The target was a DsrE/DsrF-like family protein from Gammaproteobacteria.

Target sequence: MAKDSNDPTRRQFLAGAGGLAGALVLTPTVRAAEDRPSFPGEDPEVRIVFQINRDDPDYYGQILFSMGEILRQLDNQARLVAVGFGPGLRMLLKDPPETVSGELSDRIRSLMVYDADFRACRNTMDAMGLTDEELLDGVSPVPAGVLEMAQLQQEGYSYVAW

Starting minibinder sequence: GPKTPLTEKNKEEVINFIKEKTKDPDEIDVLKKQVLGYNSKPYAADYLDYKKERSKNKLGKDFLQLLDDVKEFVKQ

The predicted pose of the binder on its target:
Amino acid sequence: MAKDSNDPTRRQFLAGAGGLAGALVLTPTVRAAEDRPSFPGEDPEVRIVFQINRDDPDYYGQILFSMGEILRQLDNQARLVAVGFGPGLRMLLKDPPETVSGELSDRIRSLMVYDADFRACRNTMDAMGLTDEELLDGVSPVPAGVLEMAQLQQEGYSYVAW
Amino acid sequence: GPKTPLTEKNKEEVINFIKEKTKDPDEIDVLKKQVLGYNSKPYAADYLDYKKERSKNKLGKDFLQLLDDVKEFVKQ
């Protein structure tokens, strides 16, 4: 391969001052394959996890509005996860209680089109006698909501509470 | 190759194709912003595979099929 897809054609940020004089730039020396461009949302700098642990319509509304606003402000360059446990799990149900607006599933689906994730605590589901079929389509059960929160923060997600 | 251009004329054709396949304004907006940010047909197609993988456990068969349809259209 003449150009060698392993070529270290890396992104030199030839920052104004001219880049690096040195070929020994520090340099993504030869990697095995030619780098592809990063995809939108693949590794965004902004990663946020939201806790959903109360059954309160104003609370639900503020979380969903904030998620949408973050995506608008950052041109979709954010990874957003909302984790429901305790009373907050009710936001994630197909047949939610009256505290959840009838438009909630539409808002959640819209956010999922923009790659947001909604996750449900299995322990809360078991305590409430709920099965996976009772979750909104696209909501992912996880073994324990609090542990999911902790693991995401260890991966670099910023925690936002309401 | 991987550098086959996705020209501005191609991008207009892709937008029209998306609008023929879906009336959901969020689906149109996302695909328009994310797919047409590339100037390479192979990279746009690769992104659609990535988006499908991110979507497969969240969104239904109609959206996943839309991603495949747009991918095939872009590759033409």
């Amino acid at each position: 391969m003449a150009k060698d897809s392993n070529d270290p054609t890396r992104r030199q940020f030839l920052a104004g001052a001219g880049g690096l004089a040195g070929a020994l730039v520090l340099t993504p020396t030869v990697r095995a394959a030619e780098d592809r461009p990063s995809f939108p949302g693949e590794d965004p700098e902004v990663r946020i996890v939201f806790q959903i642990n109360r059954d309160d319509p104003d609370y639900y509304g503020q979380i969903l509005f904030s998620m949408g606003e973050i995506l608008r402000q950052l041109d979709n360059q954010a990874r957003l996860v909302a984790v429901g446990f305790g009373p907050g799990l009710r936001m994630l149900l197909k047949d939610p209680p009256e505290t959840v607006s009838g438009e909630l599933s539409d808002r959640i689906r819209s956010l999922m089109v923009y790659d947001a994730d909604f996750r449900a605590c299995r322990n809360t589901m078991d305590a409430m006698g709920l099965t996976d079929e009772e979750l909104l389509d696209g909501v992912s059960p996880v073994p324990a909501g609090v542990l999911e929160m902790a693991q995401l923060q260890q991966e670099g997600y910023s925690y936002v509470a309401w | 190759g991987p550098k086959t251009p996705l020209t501005e004329k191609n991008k207009e054709e892709v937008i029209n194709f998306i609008k023929e396949k879906t009336k959901d304004p969020d689906e149109i907006d996302v695909l328009k912003k994310q797919v047409l940010g590339y100037n390479s047909k192979p990279y746009a197609a690769d992104y659609l595979d990535y988006k499908k993988e991110r979507s497969k456990n969240k969104l239904g068969k109609d959206f996943l099929q839309l991603l495949d349809d747009v991918k095939e259209f872009v590759k033409q």

All structures and changes in binding described here were computed from modelled interfaces, not measured.

Computationally, the variant carrying A44F/N57D bound more favorably than the starting design, which served as the first reference. Position 44, in the binder's third helix, made no lasting contact with the target as alanine or phenylalanine. Position 57, in the following loop, only grazed target Gly138 before and after. The contacts did not explain the gain, but both changes were carried forward into the new reference.

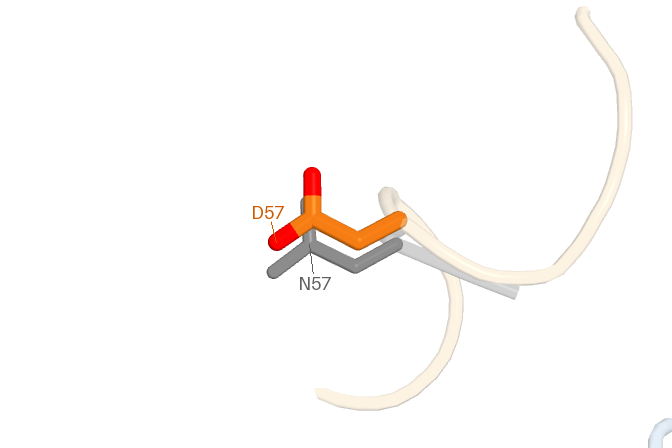
N57D, with no target residue near enough to draw; close-ups show old side chains in gray, new ones in orange and target residues in blue. The close-ups each come from a single predicted structure, whose polar contacts are dashed; some don't hold up in repeat predictions, and the text doesn't count them.

Following Q34E, the binder was predicted to hold the target far less tightly. Gln34, in the binder's second helix, had rested against target Pro40, and with glutamate the complex could not be modelled reliably. The two side chains are almost the same shape, so the likely problem was charge: a carboxylate is harder to strip of water than a neutral amide, and proline offers nothing in return.

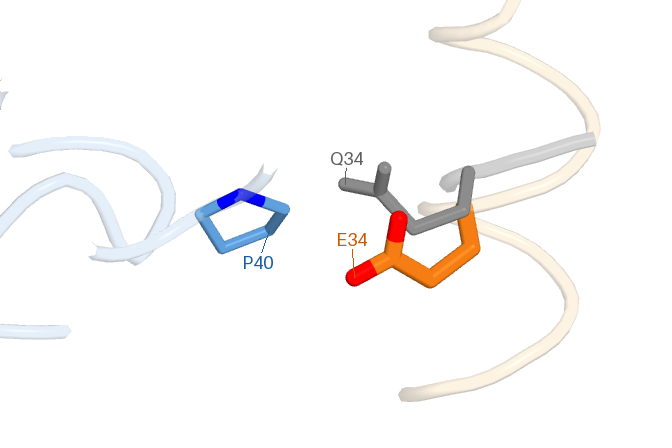
Q34E laid onto the reference pose, with target Pro40.

V30Y gave a much worse predicted binder. Val30, also in the second helix, had nestled against target Val113 and Tyr114, whereas the tyrosine variant had no dependable binding pose. This nonpolar patch seemed closely matched to a small, branched side chain, with little room for an aromatic ring.

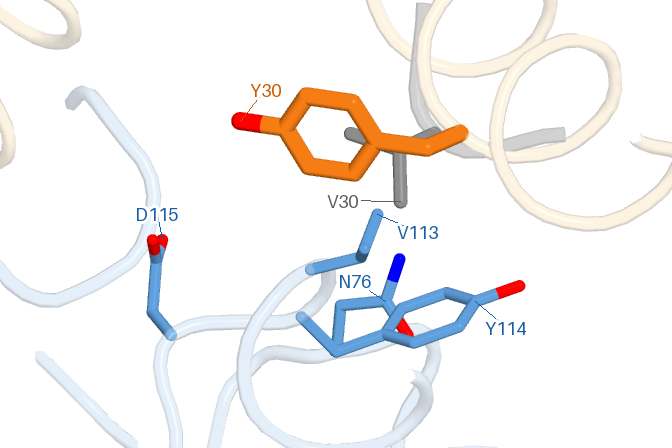
V30Y laid onto the reference pose, with target Asn76, Val113, Tyr114 and Asp115.

With K3Y/V30Q, the binder engaged the target far less readily in the model. Position 3, in the binder's opening loop, had no persistent contact either way. Gln30 still lay against target Val113 and Tyr114, but brought a polar amide to a surface that valine had covered with hydrocarbon. That mismatch was the likelier cause, although it was not tested apart from K3Y.

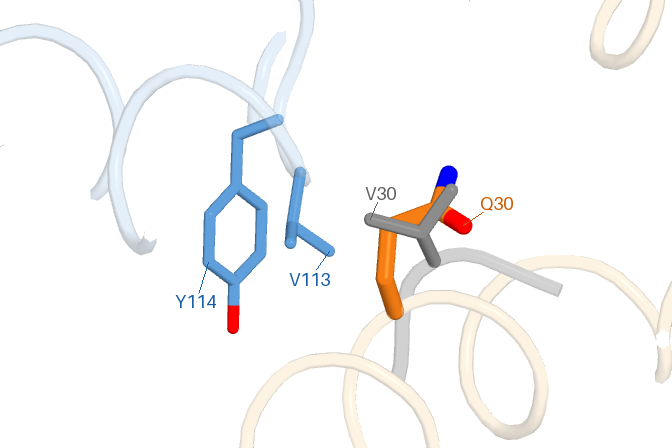
V30Q with target Val113 and Tyr114.

When D29K/R54Y was introduced into the reference, predicted binding was greatly weakened. Binder Asp29, in the second helix, had hydrogen-bonded to target Tyr114. Binder Arg54, in the third, had packed against target Asp115, forming a salt bridge with its side chain and a hydrogen bond with its backbone. The variant could not be placed with confidence. Lysine cannot accept a hydrogen bond as aspartate does, and tyrosine cannot form a salt bridge, so either loss could have mattered.

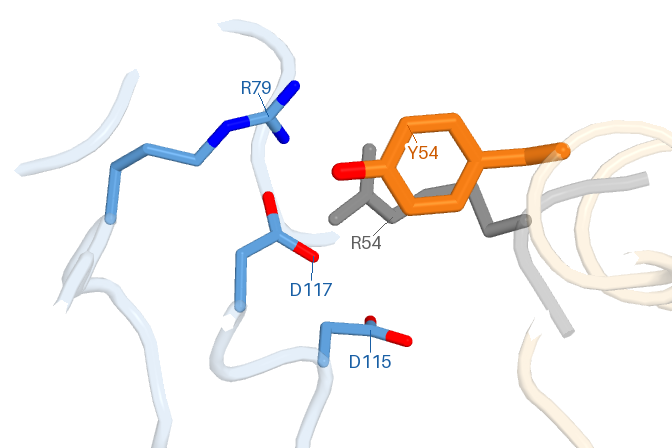
R54Y laid onto the reference pose, with target Arg79, Asp115 and Asp117.

Given V30A/Q34D/R54E, the binder was expected to bind much worse, and no reliable pose emerged. Alanine offered less surface than valine to target Val113 and Tyr114, and aspartate put a charge where glutamine had met target Pro40. Glu54 might have relieved the like-charge pairing of binder Arg54 with target Arg79, but it replaced the partner of target Asp115 with another acid. Any of these could have contributed.

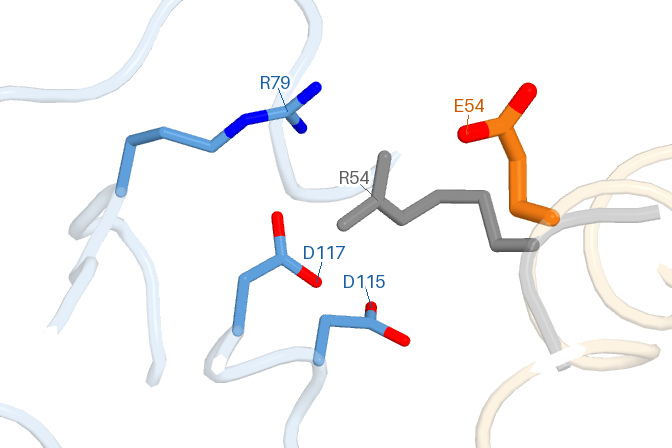
R54E laid onto the reference pose, with target Arg79, Asp115 and Asp117.

In the calculations, the variant carrying K33E/Y50R/R54E bound far less favorably than the reference, and its position on the target was uncertain. Binder Lys33 and Arg54 had formed salt bridges with target Asp75 and Asp115, respectively, so these reversals probably turned attraction into repulsion. Binder Tyr50, in the third helix, had leaned on target Phe39 and hydrogen-bonded to the backbone of Pro40, and arginine lacked its aromatic ring. The separate effects could not be untangled.

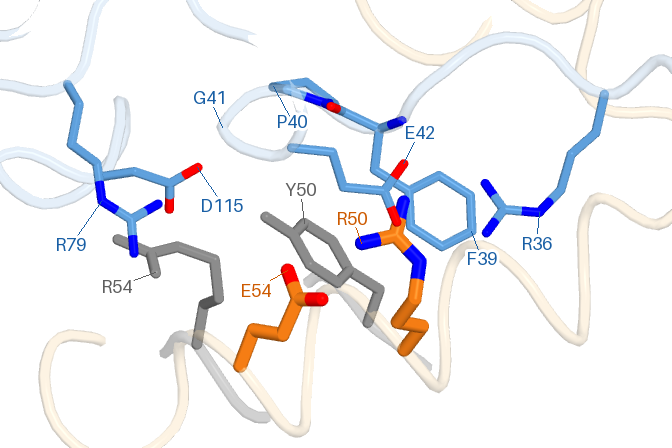
Y50R/R54E laid onto the reference pose, with target residues including Phe39, Pro40, Arg79 and Asp115.

After G37K, the binder was predicted to grip the target more tightly. Gly37, at the end of the binder's second helix, had made no stable contact, while lysine reached target Asp75 and formed a salt bridge. Binder Lys33 gave up its own bridge to Asp75, and binder Arg54 lost its bridge to target Asp115. Position 37 may have been the better place from which to reach Asp75, and lysine also favors a helix more than glycine does. This variant became the reference.

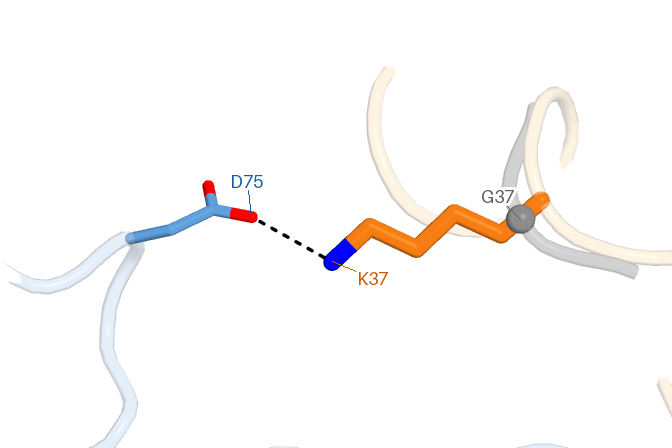
G37K with target Asp75.

Y47N made for a far poorer predicted binder, with no trustworthy pose. Tyr47, in the binder's third helix, had covered target Phe39 and Pro40. Aromatic rings pack well against both phenylalanine and proline, and the small, polar asparagine presumably could not replace that broad surface.

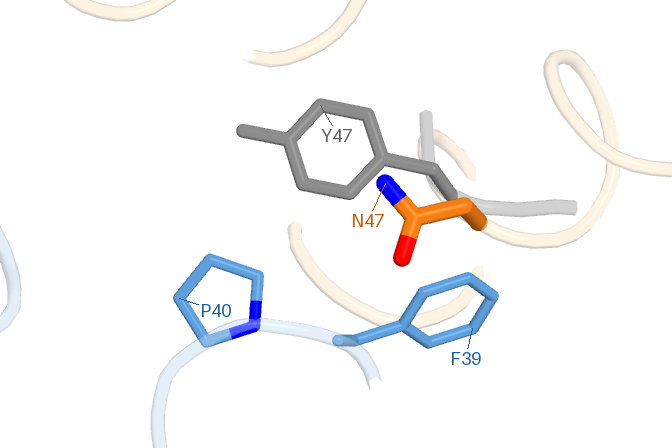
Y47N laid onto the reference pose, with target Phe39 and Pro40.

Carrying G1H/Y43D/D46E, the binder engaged the target more readily in the model. Position 1 remained out of steady contact. In the binder's third helix, Asp43 lay against target Arg36, as tyrosine had. Asp46 had only brushed target Phe39, but the longer Glu46 packed against Phe39 and Arg36 and formed a salt bridge with the arginine. Binder Arg54 also regained its bridge to target Asp115. Better-placed negative charge around Arg36 was a plausible explanation, though no change was tested alone. All three entered the new reference.

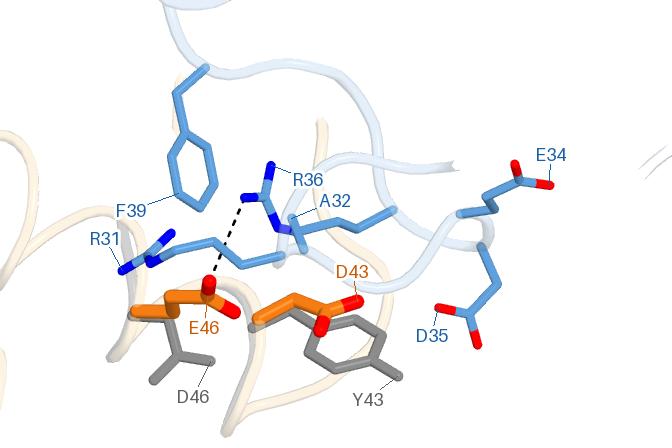
Y43D/D46E with target residues including Arg36 and Phe39.

When H1S/K37E/D62E was put into this reference, predicted binding fell sharply. Binder positions 1 and 62 had no regular contact before or after. Binder Lys37 had paired with target Asp75, whereas Glu37 merely skimmed target Arg79. The pose shifted, and binder Arg54 lost a hydrogen bond to the backbone of target Pro40. Together with G37K, this suggested that position 37 was best suited to a positive charge.

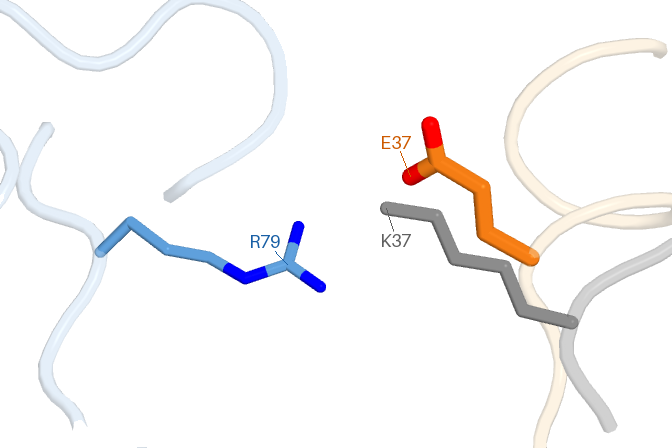
K37E with target Arg79, the earlier binder laid onto the new pose.

With D24W/D29A/K58G, the binder was expected to bind far worse, and it could not be confidently positioned. The changes removed the acid that paired binder Asp24 with target Arg109, and the one that linked binder Asp29 to target Tyr114. Binder Lys58, in the loop after the third helix, had packed against target Met112 and Gly138, hydrogen-bonded to the backbone of Asp115 and Ala116, and formed a salt bridge with Asp117. Glycine had no side chain to offer there, though its share of the loss was unknown.

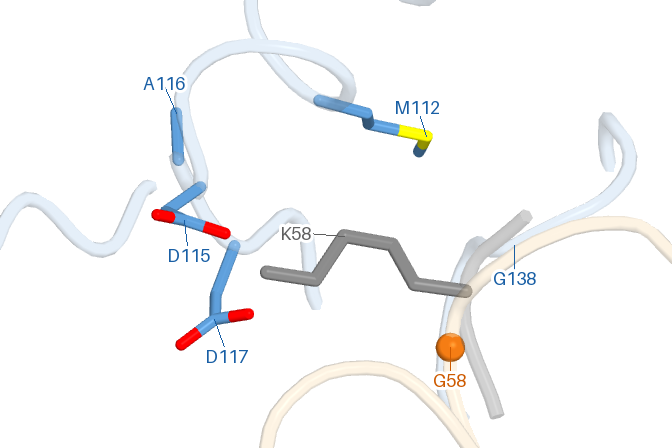
K58G laid onto the reference pose, with target Met112, Asp115, Ala116, Asp117 and Gly138.

Computationally, the variant carrying D26S/E27R/Y50L bound much less favorably. In the binder's second helix, Ser26 kept aspartate's packing but not its hydrogen bond to target Ser110. Arg27 still touched target Val113 but lost glutamate's salt bridge to Arg109, and binder Asp24 lost its bridge too. Binder Leu50 stayed on target Phe39 without tyrosine's hydrogen bonds to the backbone of Pro40 and Glu42. Binder Tyr47 and Arg54 also lost contact with Pro40, while binder Phe63 gained packing on Val113. Much packing survived, which pointed to the lost polar contacts as a likely cause.

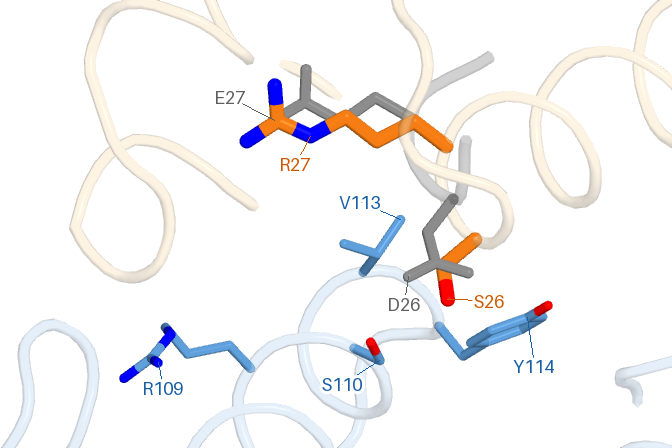
D26S/E27R with target Arg109, Ser110, Val113 and Tyr114.

Following N10D/K32E/D57N, the binder was predicted to hold the target about as tightly as the reference, which was retained. Binder positions 10 and 32 had no lasting contacts, and position 57 still only grazed target Gly138. Charge seemed to matter little at these peripheral sites. Asp57 may therefore have contributed little in the first variant, unless opposing effects cancelled here.

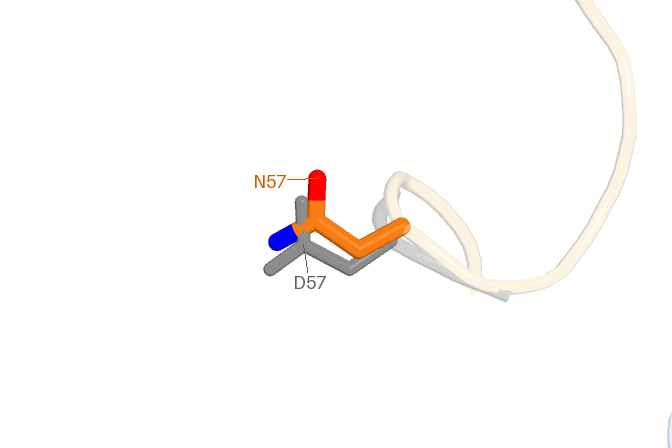
D57N, with no target residue near enough to draw.

R54Y/S55Q yielded a much weaker predicted binder, despite new hydrogen bonds. Binder Tyr54 bonded to target Asp117 and the backbone of Asp115. Binder Gln55, where serine had scarcely reached Asp115, bonded to that residue and the backbone of target Met112. However, arginine's salt bridge to Asp115 and its bond to the Pro40 backbone disappeared. Binder Tyr50 traded its backbone bonds to target Pro40 and Glu42 for Gly41, and binder Lys58 left Met112. Neutral hydrogen bonds apparently did not make up for the lost charge and rearranged neighbors.

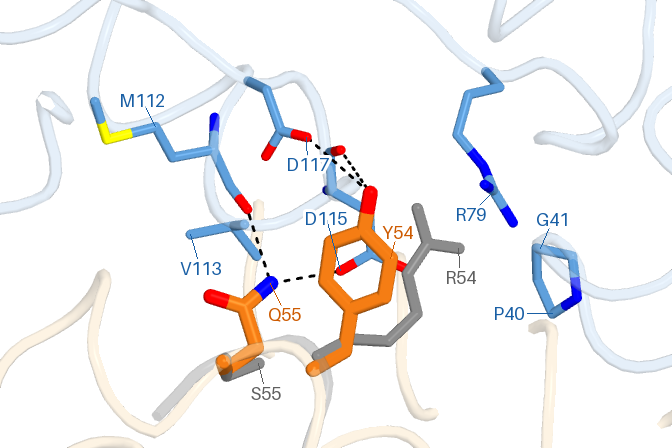
R54Y/S55Q with target residues including Pro40, Met112, Asp115 and Asp117.

Bearing Q34H/F63L, the binder engaged the target far less readily in the model. Binder His34 lay against target Pro40 as glutamine had, and Leu63, in the fourth helix, lost phenylalanine's faint contact with target Arg109. Some packing was gained elsewhere, but binder Asp24 and Glu27 lost their salt bridges to Arg109, and binder Glu46 no longer packed on target Arg36. Either change might have subtly altered how the binder sat.

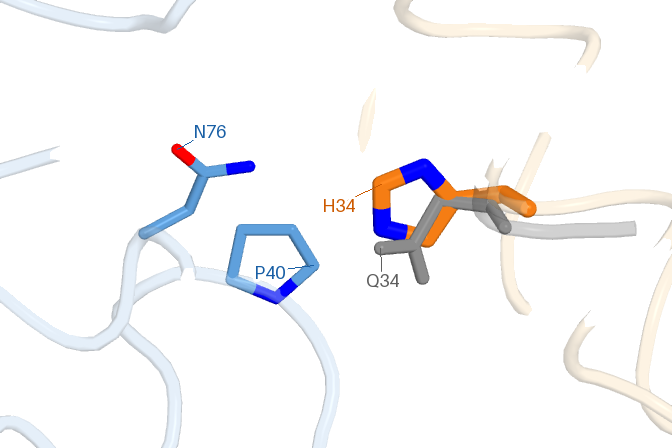
Q34H with target Pro40 and Asn76.

When D24K/K51R was introduced into the reference, predicted binding was weakened. Lys24, in the loop before the binder's second helix, lost aspartate's salt bridge to target Arg109 and made no steady contact. Binder Arg51 kept lysine's hydrogen bond to the backbone of target Val113, but packed against Asp115 without a salt bridge. Binder Arg54 gained a bridge to target Asp117, while it and Tyr50 lost backbone bonds around target Pro40. The charge reversal was a plausible culprit, though even exchanging lysine for arginine had not preserved the original contacts.

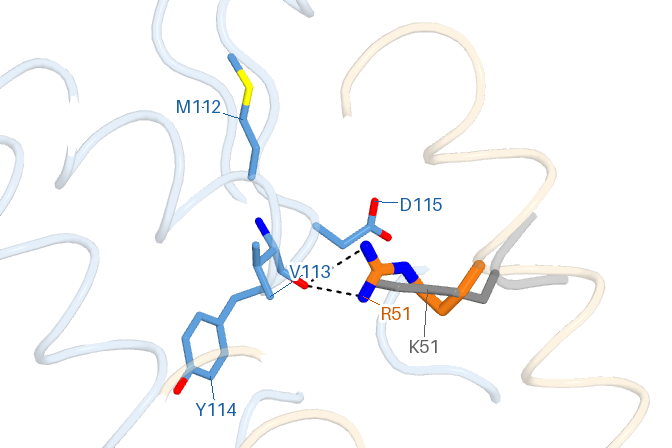
K51R with target Met112, Val113, Tyr114 and Asp115.

The best design overall combined G1H/G37K/Y43D/A44F/D46E/N57D. It was predicted to bind far better than the starting design, through a confidently modelled interface.

Final sequence: HPKTPLTEKNKEEVINFIKEKTKDPDEIDVLKKQVLKYNSKPDFAEYLDYKKERSKDKLGKDFLQLLDDVKEFVKQ

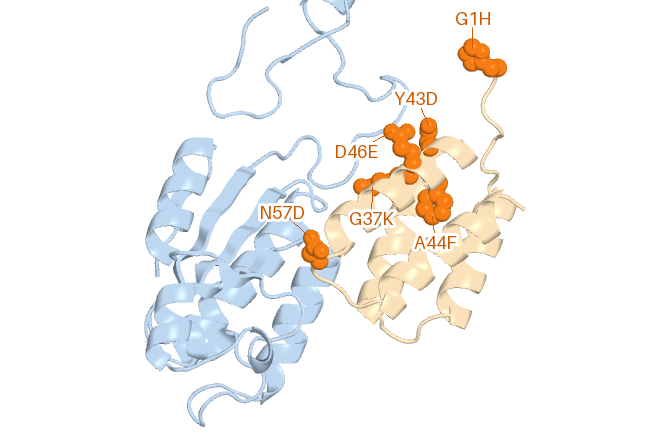
The final complex, with the target in pale blue, the binder in pale orange and side chains that differ from the start as orange spheres.

For this target, the predictions favored a binder that covered two nonpolar patches. The helical patch at target Val113 and Tyr114 took a compact valine at binder position 30, with binder Leu59 packing nearby on Met112 and Val113. The target loop containing Pro37, Phe39 and Pro40 took tyrosines at binder positions 38, 47 and 50, the last also bonding to the loop's backbone, and a neutral glutamine at 34.

Around these patches, the predictions favored complementary charges. Binder Asp24 and Glu27 met target Arg109, Asp26 and Asp29 hydrogen-bonded to target Ser110 and Tyr114, and Asp43 and Glu46 faced target Arg36. On the basic side, binder Lys37 met target Asp75, while Lys51, Arg54 and Lys58 engaged target Asp115, Asp117 and the adjoining backbone. Many of these preferences rested on combined changes, so the clearest things to avoid were a bulky ring at 30, an acid at 34 and a small polar residue at 47. Variants that reversed a paired charge or replaced Arg54 also had consistently weaker predicted binding, even when they gained other contacts.